Client: The target is a protein from Agaricales fungi that carries a Ser-Thr-rich GPI-anchored membrane family domain, and the binder is an antibody Fv.

Target: MKFFATLLASSFTVATVAAQFGSALVINTPARLVEGQSALLTWSGGVAPYELSVQAGNAPGKTLEDLGKQDGTSFTWQVDIAAGTSVEFEVVDSAGSVAQSAAVTIQ

Starting design: VH: EVQLVESGGGLVQPGGSLRLSCATSGFLLDFFSMSWVRQPPGKALEWLGFIKYEASGETTEYSASVKGRFSISRDNSQSILYLQMNTLRAEDSATYYCARALGNSGIFKYWGQGTSVTVSS VL: DIVMTQSPSSLAVSAGEKVTMSCKSSQSLFDSSSGKNLLAWYQQKPGQSPKLLIYWASTRSSGVPDRFTGSGSGTDFTLTINGVQAEDLAVYYCKQSYNLYTFGGGTKLELK

In silico complex, binder last:
Amino acid sequence: MKFFATLLASSFTVATVAAQFGSALVINTPARLVEGQSALLTWSGGVAPYELSVQAGNAPGKTLEDLGKQDGTSFTWQVDIAAGTSVEFEVVDSAGSVAQSAAVTIQ
Amino acid sequence: EVQLVESGGGLVQPGGSLRLSCATSGFLLDFFSMSWVRQPPGKALEWLGFIKYEASGETTEYSASVKGRFSISRDNSQSILYLQMNTLRAEDSATYYCARALGNSGIFKYWGQGTSVTVSS
Amino acid sequence: DIVMTQSPSSLAVSAGEKVTMSCKSSQSLFDSSSGKNLLAWYQQKPGQSPKLLIYWASTRSSGVPDRFTGSGSGTDFTLTINGVQAEDLAVYYCKQSYNLYTFGGGTKLELK
């Protein structure tokens, strides 16, 4: 009896945590990034406003550039990081959900 | 947000030295090339020198007007860019700006507000 | 050294008029490896820091109004303001980045 109630509470807590990491917030990986050209960054889901940043590829938490607060779900980024750099994009919504793109090497 | 803030300007005598600082935020300094630019009162902008991003070897180059007297360095861990100015002359009186280059280029998208240097006897 | 020459040194126009200013370099700014002309335009309003307008001769920086147009190649470059507004009062500088960096002398824009 007590073990069943504990397991159910644990299962509920796991499901609540999974829902909290925003299966709805997704940021798209740009197909190509070229130094000095503009790239359209797009994402969906989550709760506006968002915080957008450029992260080092394969180095989670290493923010190369802060792109700031975003009210919408797209941003035109003037690629100002040098060619040869691996980057990925991170968006954080106002509820604390986090999404990251795959890494892309700037050409 | 990207920010650049210059400091360390002031009055200095001819032949003296001064070190300017550029505090940076909103980006990792070692991934970006930086320049110093000055502007004497009522005159044109003059590029002084650059320091390239770390992966390119952090090489420096200077304009002929300051080469041998000025040097650029940075402390990436503190996010500070420096301009060391030696053997100052009256002609060096200007507002000094730091600027962040776009990639490996000479395109300056972000600029500080400037710091004033006056060299007078 | 590459010499950058801007003309005229100053001009005055009425709001809504078209303005054209020239920037000429002592040698070609065309970089064959990138396929770009390494020429940028900066705007400096009174009491303010410079602001990037145009790079690669004709590419507008983000947030720059469509009335600003850069053109030209090689040694001859033009900045055009189509329908000047009061907020465009500034000095405009061209800069080469082909061999080190050199600013032009500037063109001061005044409104009548």
């Amino acid at each position: 009896m007590k073990f069943f109630a504990t397991l159910l509470a644990s299962s509920f807590t796991v499901a609540t945590v999974a829902a909290q990491f925003g299966s709805a917030l997704v940021i798209n990986t740009p197909a190509r990034l070229v130094e000095g050209q503009s790239a359209l960054l797009t994402w969906s889901g989550g709760v506006a406003p968002y915080e957008l940043s450029v992260q080092a590829g394969n180095a989670p938490g290493k923010t190369l550039e802060d792109l700031g607060k975003q009210d919408g779900t797209s941003f035109t980024w003037q690629v100002d990081i040098a060619a040869g750099t691996s980057v990925e994009f991170e968006v954080v919504d106002s509820a604390g959900s986090v999404a990251q793109s795959a890494a892309v090497t700037i050409q | 947000e990207v920010q650049l803030v210059e400091s360390g300007g002031g009055l200095v005598q001819p032949g003296g030295s001064l070190r300017l600082s550029c505090a940076t935020s909103g980006f990792l300094l070692d991934f970006f090339s930086m320049s110093w630019v000055r502007q004497p009162p009522g005159k044109a902008l003059e590029w002084l020198g650059f320091i390239k991003y770390e992966a390119s070897g952090e090489t420096t180059e200077y304009s002929a007007s300051v080469k041998g007297r000025f040097s650029i360095s940075r402390d990436n861990s503190q996010s500070i860019l420096y301009l060391q100015m030696n053997t100052l002359r009256a002609e060096d009186s200007a507002t000094y700006y730091c600027a962040r280059a776009l990639g490996n280029s000479g395109i300056f998208k972000y600029w500080g507000q400037g710091t004033s240097v006056t060299v007078s006897s | 050294d590459i010499v950058m020459t801007q003309s005229p040194s100053s001009l005055a126009v009425s709001a809504g008029e078209k303005v054209t200013m020239s920037c000429k370099s002592s040698q070609s700014l065309f970089d064959s490896s990138s396929g770009k002309n390494l020429l940028a335009w900066y705007q400096q309003k009174p009491g303010q820091s410079p602001k990037l307008l145009i790079y690669w001769a004709s590419t507008r920086s983000s947030g720059v109004p469509d009335r600003f147009t850069g053109s030209g190649s090689g040694t001859d470059f033009t900045l055009t303001i189509n329908g000047v507004q009061a907020e465009d009062l500034a000095v405009y500088y061209c800069k080469q980045s082909y061999n080190l960096y050199t600013f032009g002398g500037g063109t001061k824009l005044e409104l009548k």

How does it sit?

Consultant: All structures and binding effects here are computed, not measured. Numbering runs sequentially along each chain. Heavy-chain CDR-H1 lies along target residues Lys62 to Asp66. CDR-H3 covers the target's Glu35, Gly36, Gln78 and Asp80, with heavy-chain Arg100 forming salt bridges to target Glu65 and Asp80. The light chain also meets Gly36 and Gln78.

Client: What does heavy-chain Phe108 to Ile do?

Consultant: This CDR-H3 residue has no steady contact with the target. The variant ranks far lower than the starting design, our first parent, and has no reliable pose. Contacts don't explain that; the ring may support the loop from within.

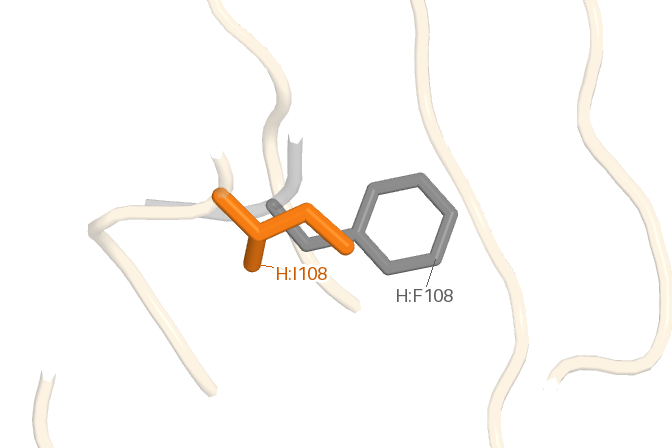
Heavy-chain Phe108 to Ile, with no target residue near enough to draw; close-ups show old side chains gray, new ones orange and target residues blue. In every panel, a dashed line is a polar contact in that particular model; a bond that most other predictions lack is treated as absent in the text.

Client: And heavy-chain Gly103 to Phe?

Consultant: The glycine forms a backbone-to-backbone hydrogen bond with target Asp80. With Phe, the design ranks far lower and cannot be placed confidently. Such a close approach probably leaves no room for a ring.

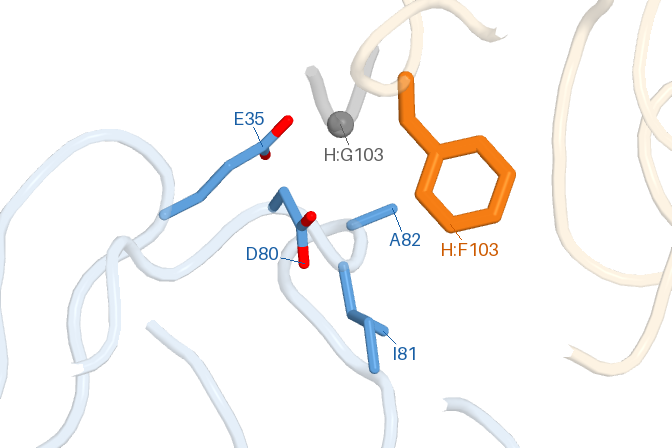
Heavy-chain Gly103 to Phe, beside target Glu35, Asp80, Ile81 and Ala82.

Client: What about light-chain Ser62 to Tyr?

Consultant: This CDR-L2 serine only grazes target Gln78. The ranking is about the same, so the parent stays. Tyr rests against target Thr76, and heavy-chain Phe27 picks up target Glu65, apparently without net benefit.

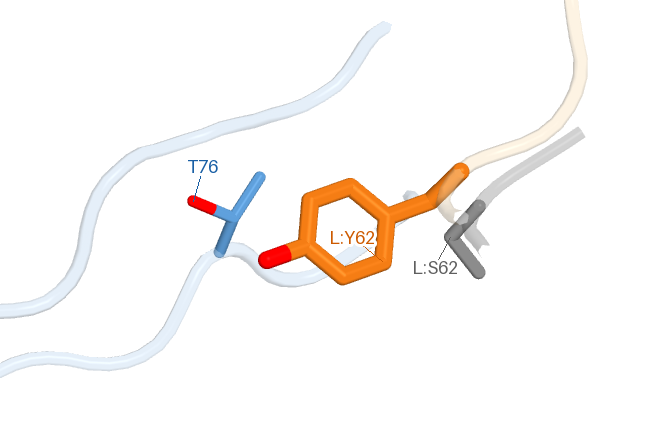
Light-chain Ser62 to Tyr, near target Thr76.

Client: Suppose heavy-chain Leu102 to Phe comes with Gly103 to Glu?

Consultant: Leu102 lies against target Gly36, Gln78 and Asp80, beside the glycine's backbone bond. The pair ranks far lower, with no dependable pose. Glu may crowd and repel the target's Asp80, but this round cannot separate the edits.

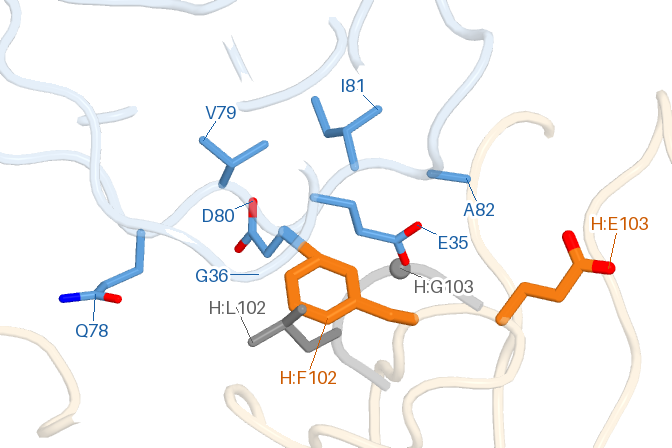
Heavy-chain Leu102 to Phe and Gly103 to Glu, with target Glu35, Gly36 and Gln78 to Ala82.

Client: How does heavy-chain Lys109 to Asn fare?

Consultant: The lysine, in CDR-H3, hydrogen-bonds to target Gln78. This edit ranks higher and gives us a new parent. Asn bonds to both Gln78 and Asp80, suggesting that a shorter, neutral side chain fits this spot better.

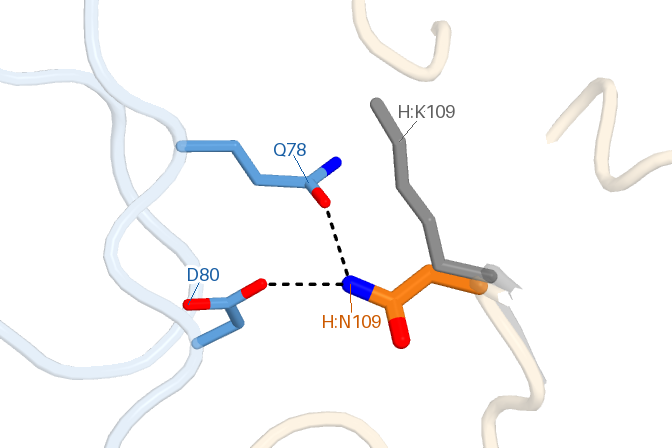
Heavy-chain Lys109 to Asn, with target Gln78 and Asp80.

Client: What of heavy-chain Phe32 to Gln with Leu102 to Lys?

Consultant: Phe32 touches target Ile81, and Leu102 covers the patch around target Asp80. Together the edits rank far lower, and no convincing pose emerges. Both trade a hydrophobic contact for a polar side chain, so either could be responsible.

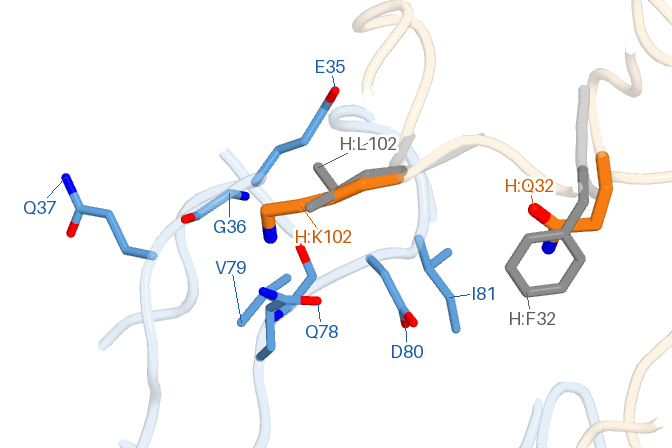
Heavy-chain Phe32 to Gln and Leu102 to Lys, laid onto the parent's pose near target Gly36, Gln78, Asp80 and Ile81.

Client: And heavy-chain Leu102 to Phe alone?

Consultant: Leucine's contacts are again target Gly36, Gln78 and Asp80. Phe ranks lower. It keeps Gly36 and Asp80 but loses Gln78, whose hydrogen bonds shift from heavy-chain Asn109 and light-chain Ser61 to the backbone of light-chain Arg60 and Ser62. The larger ring seems to disturb the fit. The drop is smaller than with Gly103 to Glu included, which implicates that edit too.

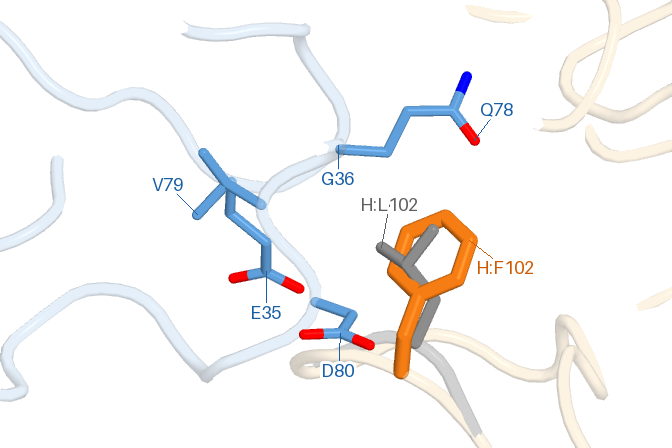
Heavy-chain Leu102 to Phe, among target Glu35, Gly36, Gln78, Val79 and Asp80.

Client: What happens with light-chain Tyr55 to Gln plus Ser61 to Leu?

Consultant: Tyr55, a framework residue, hydrogen-bonds to the target's Gly36 backbone and to Gln78, which Ser61 also bonds. The result ranks far lower and lacks a trustworthy pose. Losing a ring and both hydroxyls may undo this patch, though neither edit can be singled out.

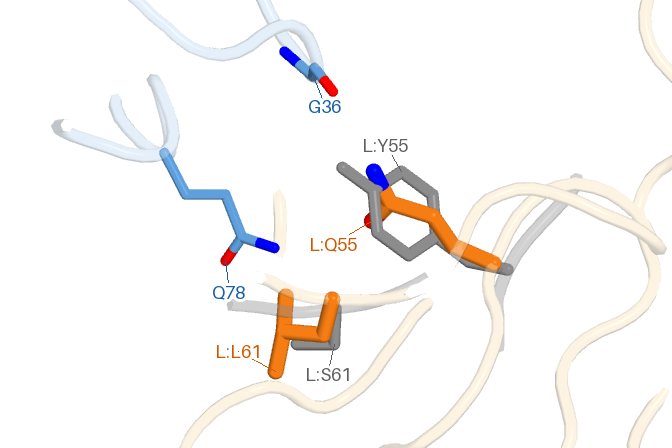
Light-chain Tyr55 to Gln and Ser61 to Leu, laid onto the parent's pose by target Gly36 and Gln78.

Client: And light-chain Tyr55 to Phe?

Consultant: That removes just the hydroxyl bonding to target Gly36 and Gln78. It ranks about level with the parent, which stays. The ring packs against both residues, so the hydroxyl looks dispensable. Gln78 again gains backbone bonds from light-chain Arg60 and Ser62, while heavy-chain Asn109 loses its bond there and Leu102 leaves Gly36 and Gln78.

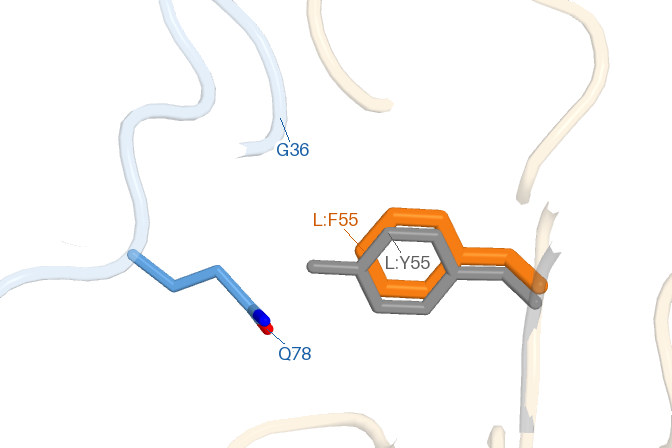
Light-chain Tyr55 to Phe, against target Gly36 and Gln78.

Client: What does heavy-chain Gly26 to Arg bring?

Consultant: This CDR-H1 glycine pairs its backbone with that of target Asp66. Arg ranks higher and is carried forward. It keeps the backbone bond, lies against Asp66 and forms a salt bridge with it. Adding a complementary charge without sacrificing the existing bond likely explains the gain.

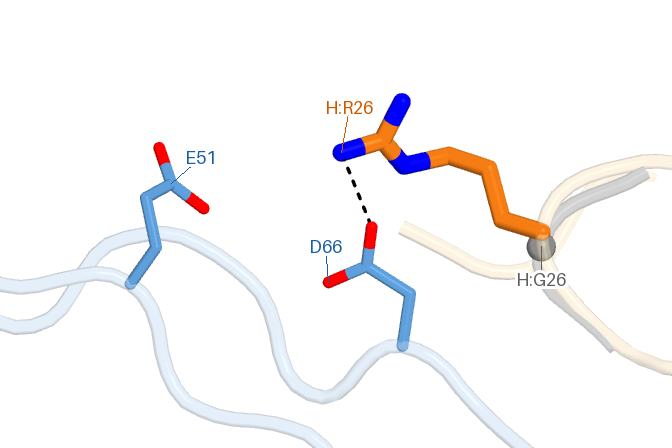
Heavy-chain Gly26 to Arg, with target Glu51 and Asp66.

Client: How about heavy-chain Phe31 to Tyr with Asn109 to Leu?

Consultant: Phe31 nestles against target Lys62, Leu64 and Thr85, while Asn109 bonds to target Gln78 and Asp80. The combination ranks higher, and both edits join the parent. Tyr keeps the packing and adds a hydrogen bond to Lys62; Leu packs against Gln78 and Asp80 instead of bonding. Either could supply the gain, but position 109 appears able to do without hydrogen bonds.

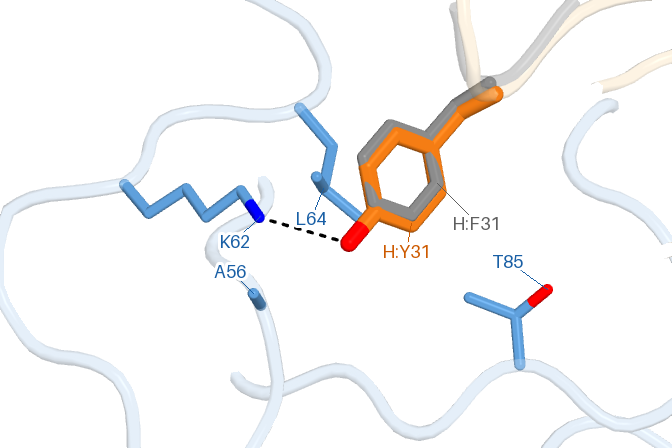
Heavy-chain Phe31 to Tyr, with target Ala56, Lys62, Leu64 and Thr85.

Client: And heavy-chain Phe32 to Tyr?

Consultant: The phenylalanine sits against target Ile81. Adding the hydroxyl makes the design rank far lower. Yet Tyr keeps Ile81, packs against target Glu65, and hydrogen-bonds to Glu65 and the Leu64 backbone. The contacts don't account for the drop; perhaps burying the hydroxyl costs more than its bonds repay.

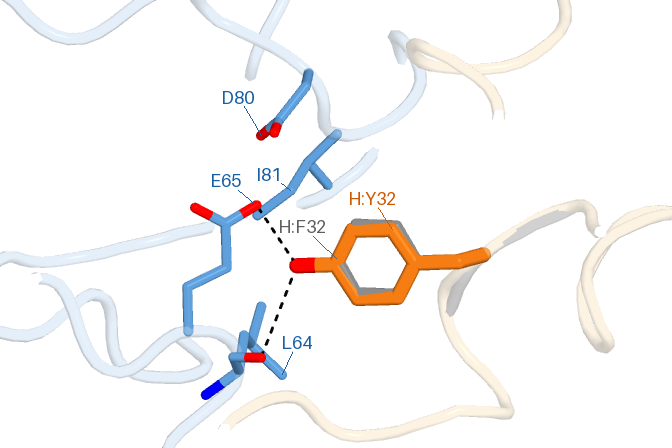
Heavy-chain Phe32 to Tyr, with target Leu64, Glu65, Asp80 and Ile81.

Client: What about light-chain Tyr55 to Ser?

Consultant: In this parent, Tyr55 rests on target Gly36 and bonds to its backbone and to Gln78. Ser ranks far lower. It makes no lasting target contact, presumably being too short, and light-chain Ser61 loses its bond to Gln78.

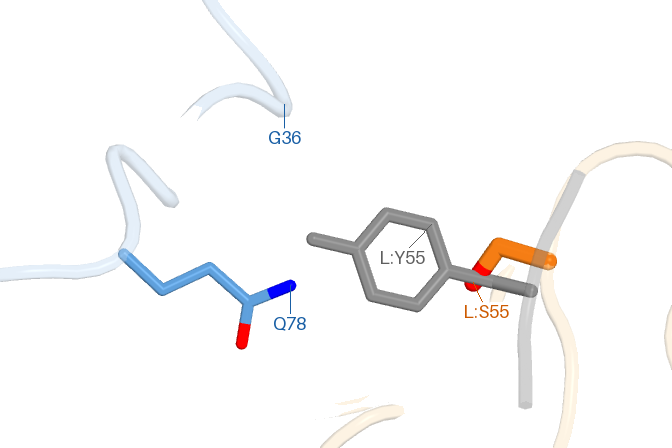
Light-chain Tyr55 to Ser, near target Gly36 and Gln78.

Client: Light-chain Tyr55 to Trp, then?

Consultant: A larger ring replaces the one meeting target Gly36 and Gln78, and it ranks far lower. Trp only brushes those residues, and light-chain Ser61 again loses its bond. The double ring is probably the wrong shape.

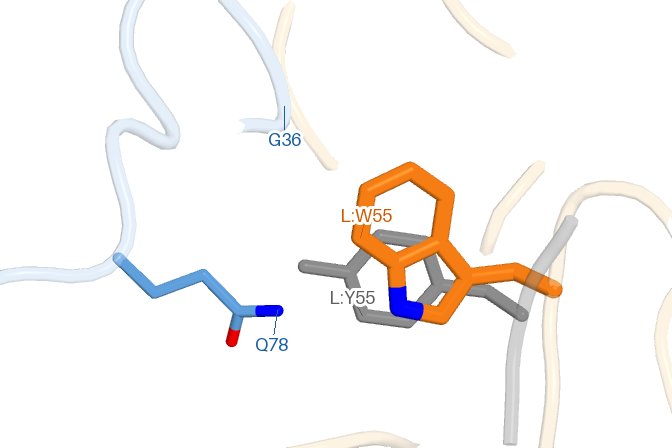
Light-chain Tyr55 to Trp, near target Gly36 and Gln78.

Client: And light-chain Tyr55 to Glu?

Consultant: Here an acid takes over the tyrosine's place at target Gly36 and Gln78. It too ranks far lower. Glu still bonds to Gln78 but abandons Gly36. Since only Phe holds level, a six-membered ring seems to matter more than hydrogen bonding.

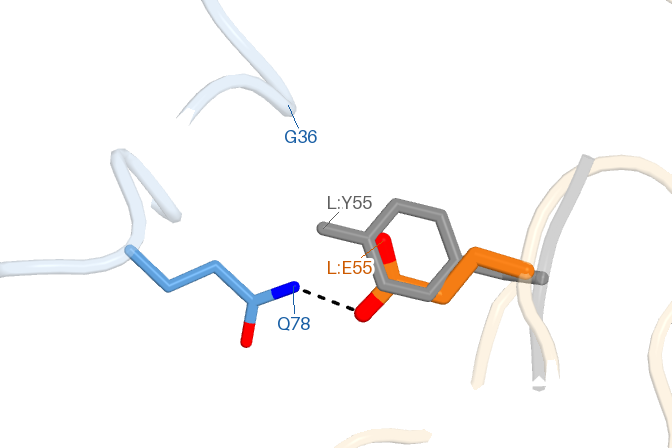
Light-chain Tyr55 to Glu, near target Gly36 and Gln78.

Client: What does light-chain Trp56 to Leu do?

Consultant: This CDR-L2 tryptophan lies against target Gly36. The edit ranks far lower, and Leu has no consistent target contact. Glycine leaves its backbone exposed, which a broad, flat ring probably covers better.

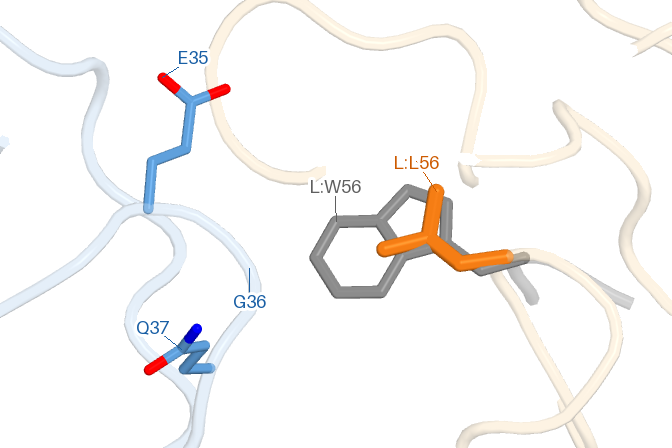
Light-chain Trp56 to Leu, by target Glu35, Gly36 and Gln37.

Client: And heavy-chain Gly103 to Val?

Consultant: The glycine still holds its backbone bond to target Asp80. Val ranks far lower and makes no stable target contact. Heavy-chain Leu102 shifts from target Gly36 to Glu35 and Ala82, and heavy-chain Asn104 loses its backbone bond to Glu35. Even a modest side chain appears to displace the loop.

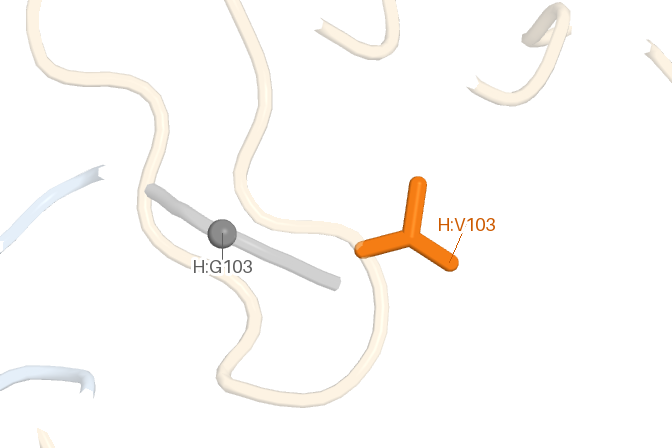
Heavy-chain Gly103 to Val, with the old binder laid onto the new pose and no target residue near enough to draw.

Client: Which design comes out best overall?

Consultant: The one carrying heavy-chain Gly26 to Arg, Phe31 to Tyr and Lys109 to Leu, reached by way of Asn. It ranks far higher than the start, with a confidently predicted interface.

Final design: VH: EVQLVESGGGLVQPGGSLRLSCATSRFLLDYFSMSWVRQPPGKALEWLGFIKYEASGETTEYSASVKGRFSISRDNSQSILYLQMNTLRAEDSATYYCARALGNSGIFLYWGQGTSVTVSS VL: DIVMTQSPSSLAVSAGEKVTMSCKSSQSLFDSSSGKNLLAWYQQKPGQSPKLLIYWASTRSSGVPDRFTGSGSGTDFTLTINGVQAEDLAVYYCKQSYNLYTFGGGTKLELK

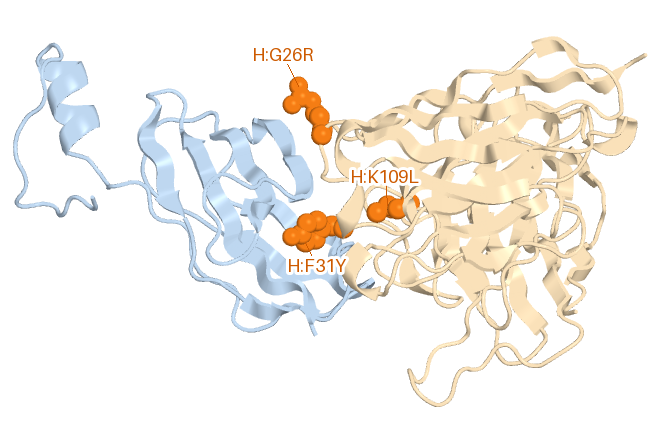
The final complex, with the target pale blue, the binder pale orange and side chains that differ from the start as orange spheres.

Client: So what does this target want from a binder?

Consultant: Along target Lys62 to Asp66, the predictions favor backbone pairing through heavy-chain positions 26 and 28, a positive side chain at 26 facing Asp66, and an aromatic at 31. Heavy-chain Phe32 suits target Ile81. Heavy-chain Arg100 bridges target Glu65 and Asp80 in both the starting and final designs, though no round tests it.

Around target Gly36, Gln78 and Asp80, they favor heavy-chain Leu102, Gly103 for the close backbone approach, and a neutral Asn or Leu at 109. The light chain should offer Tyr or Phe at 55 and Trp at 56.

They argue against adding a side chain at heavy-chain 103, a ring at 102 or a hydroxyl at 32, and against small, charged or oversized residues at light-chain 55. Heavy-chain Phe108 is best kept, despite having no steady target contact. Extra hydrogen bonds alone do not guarantee better predicted binding.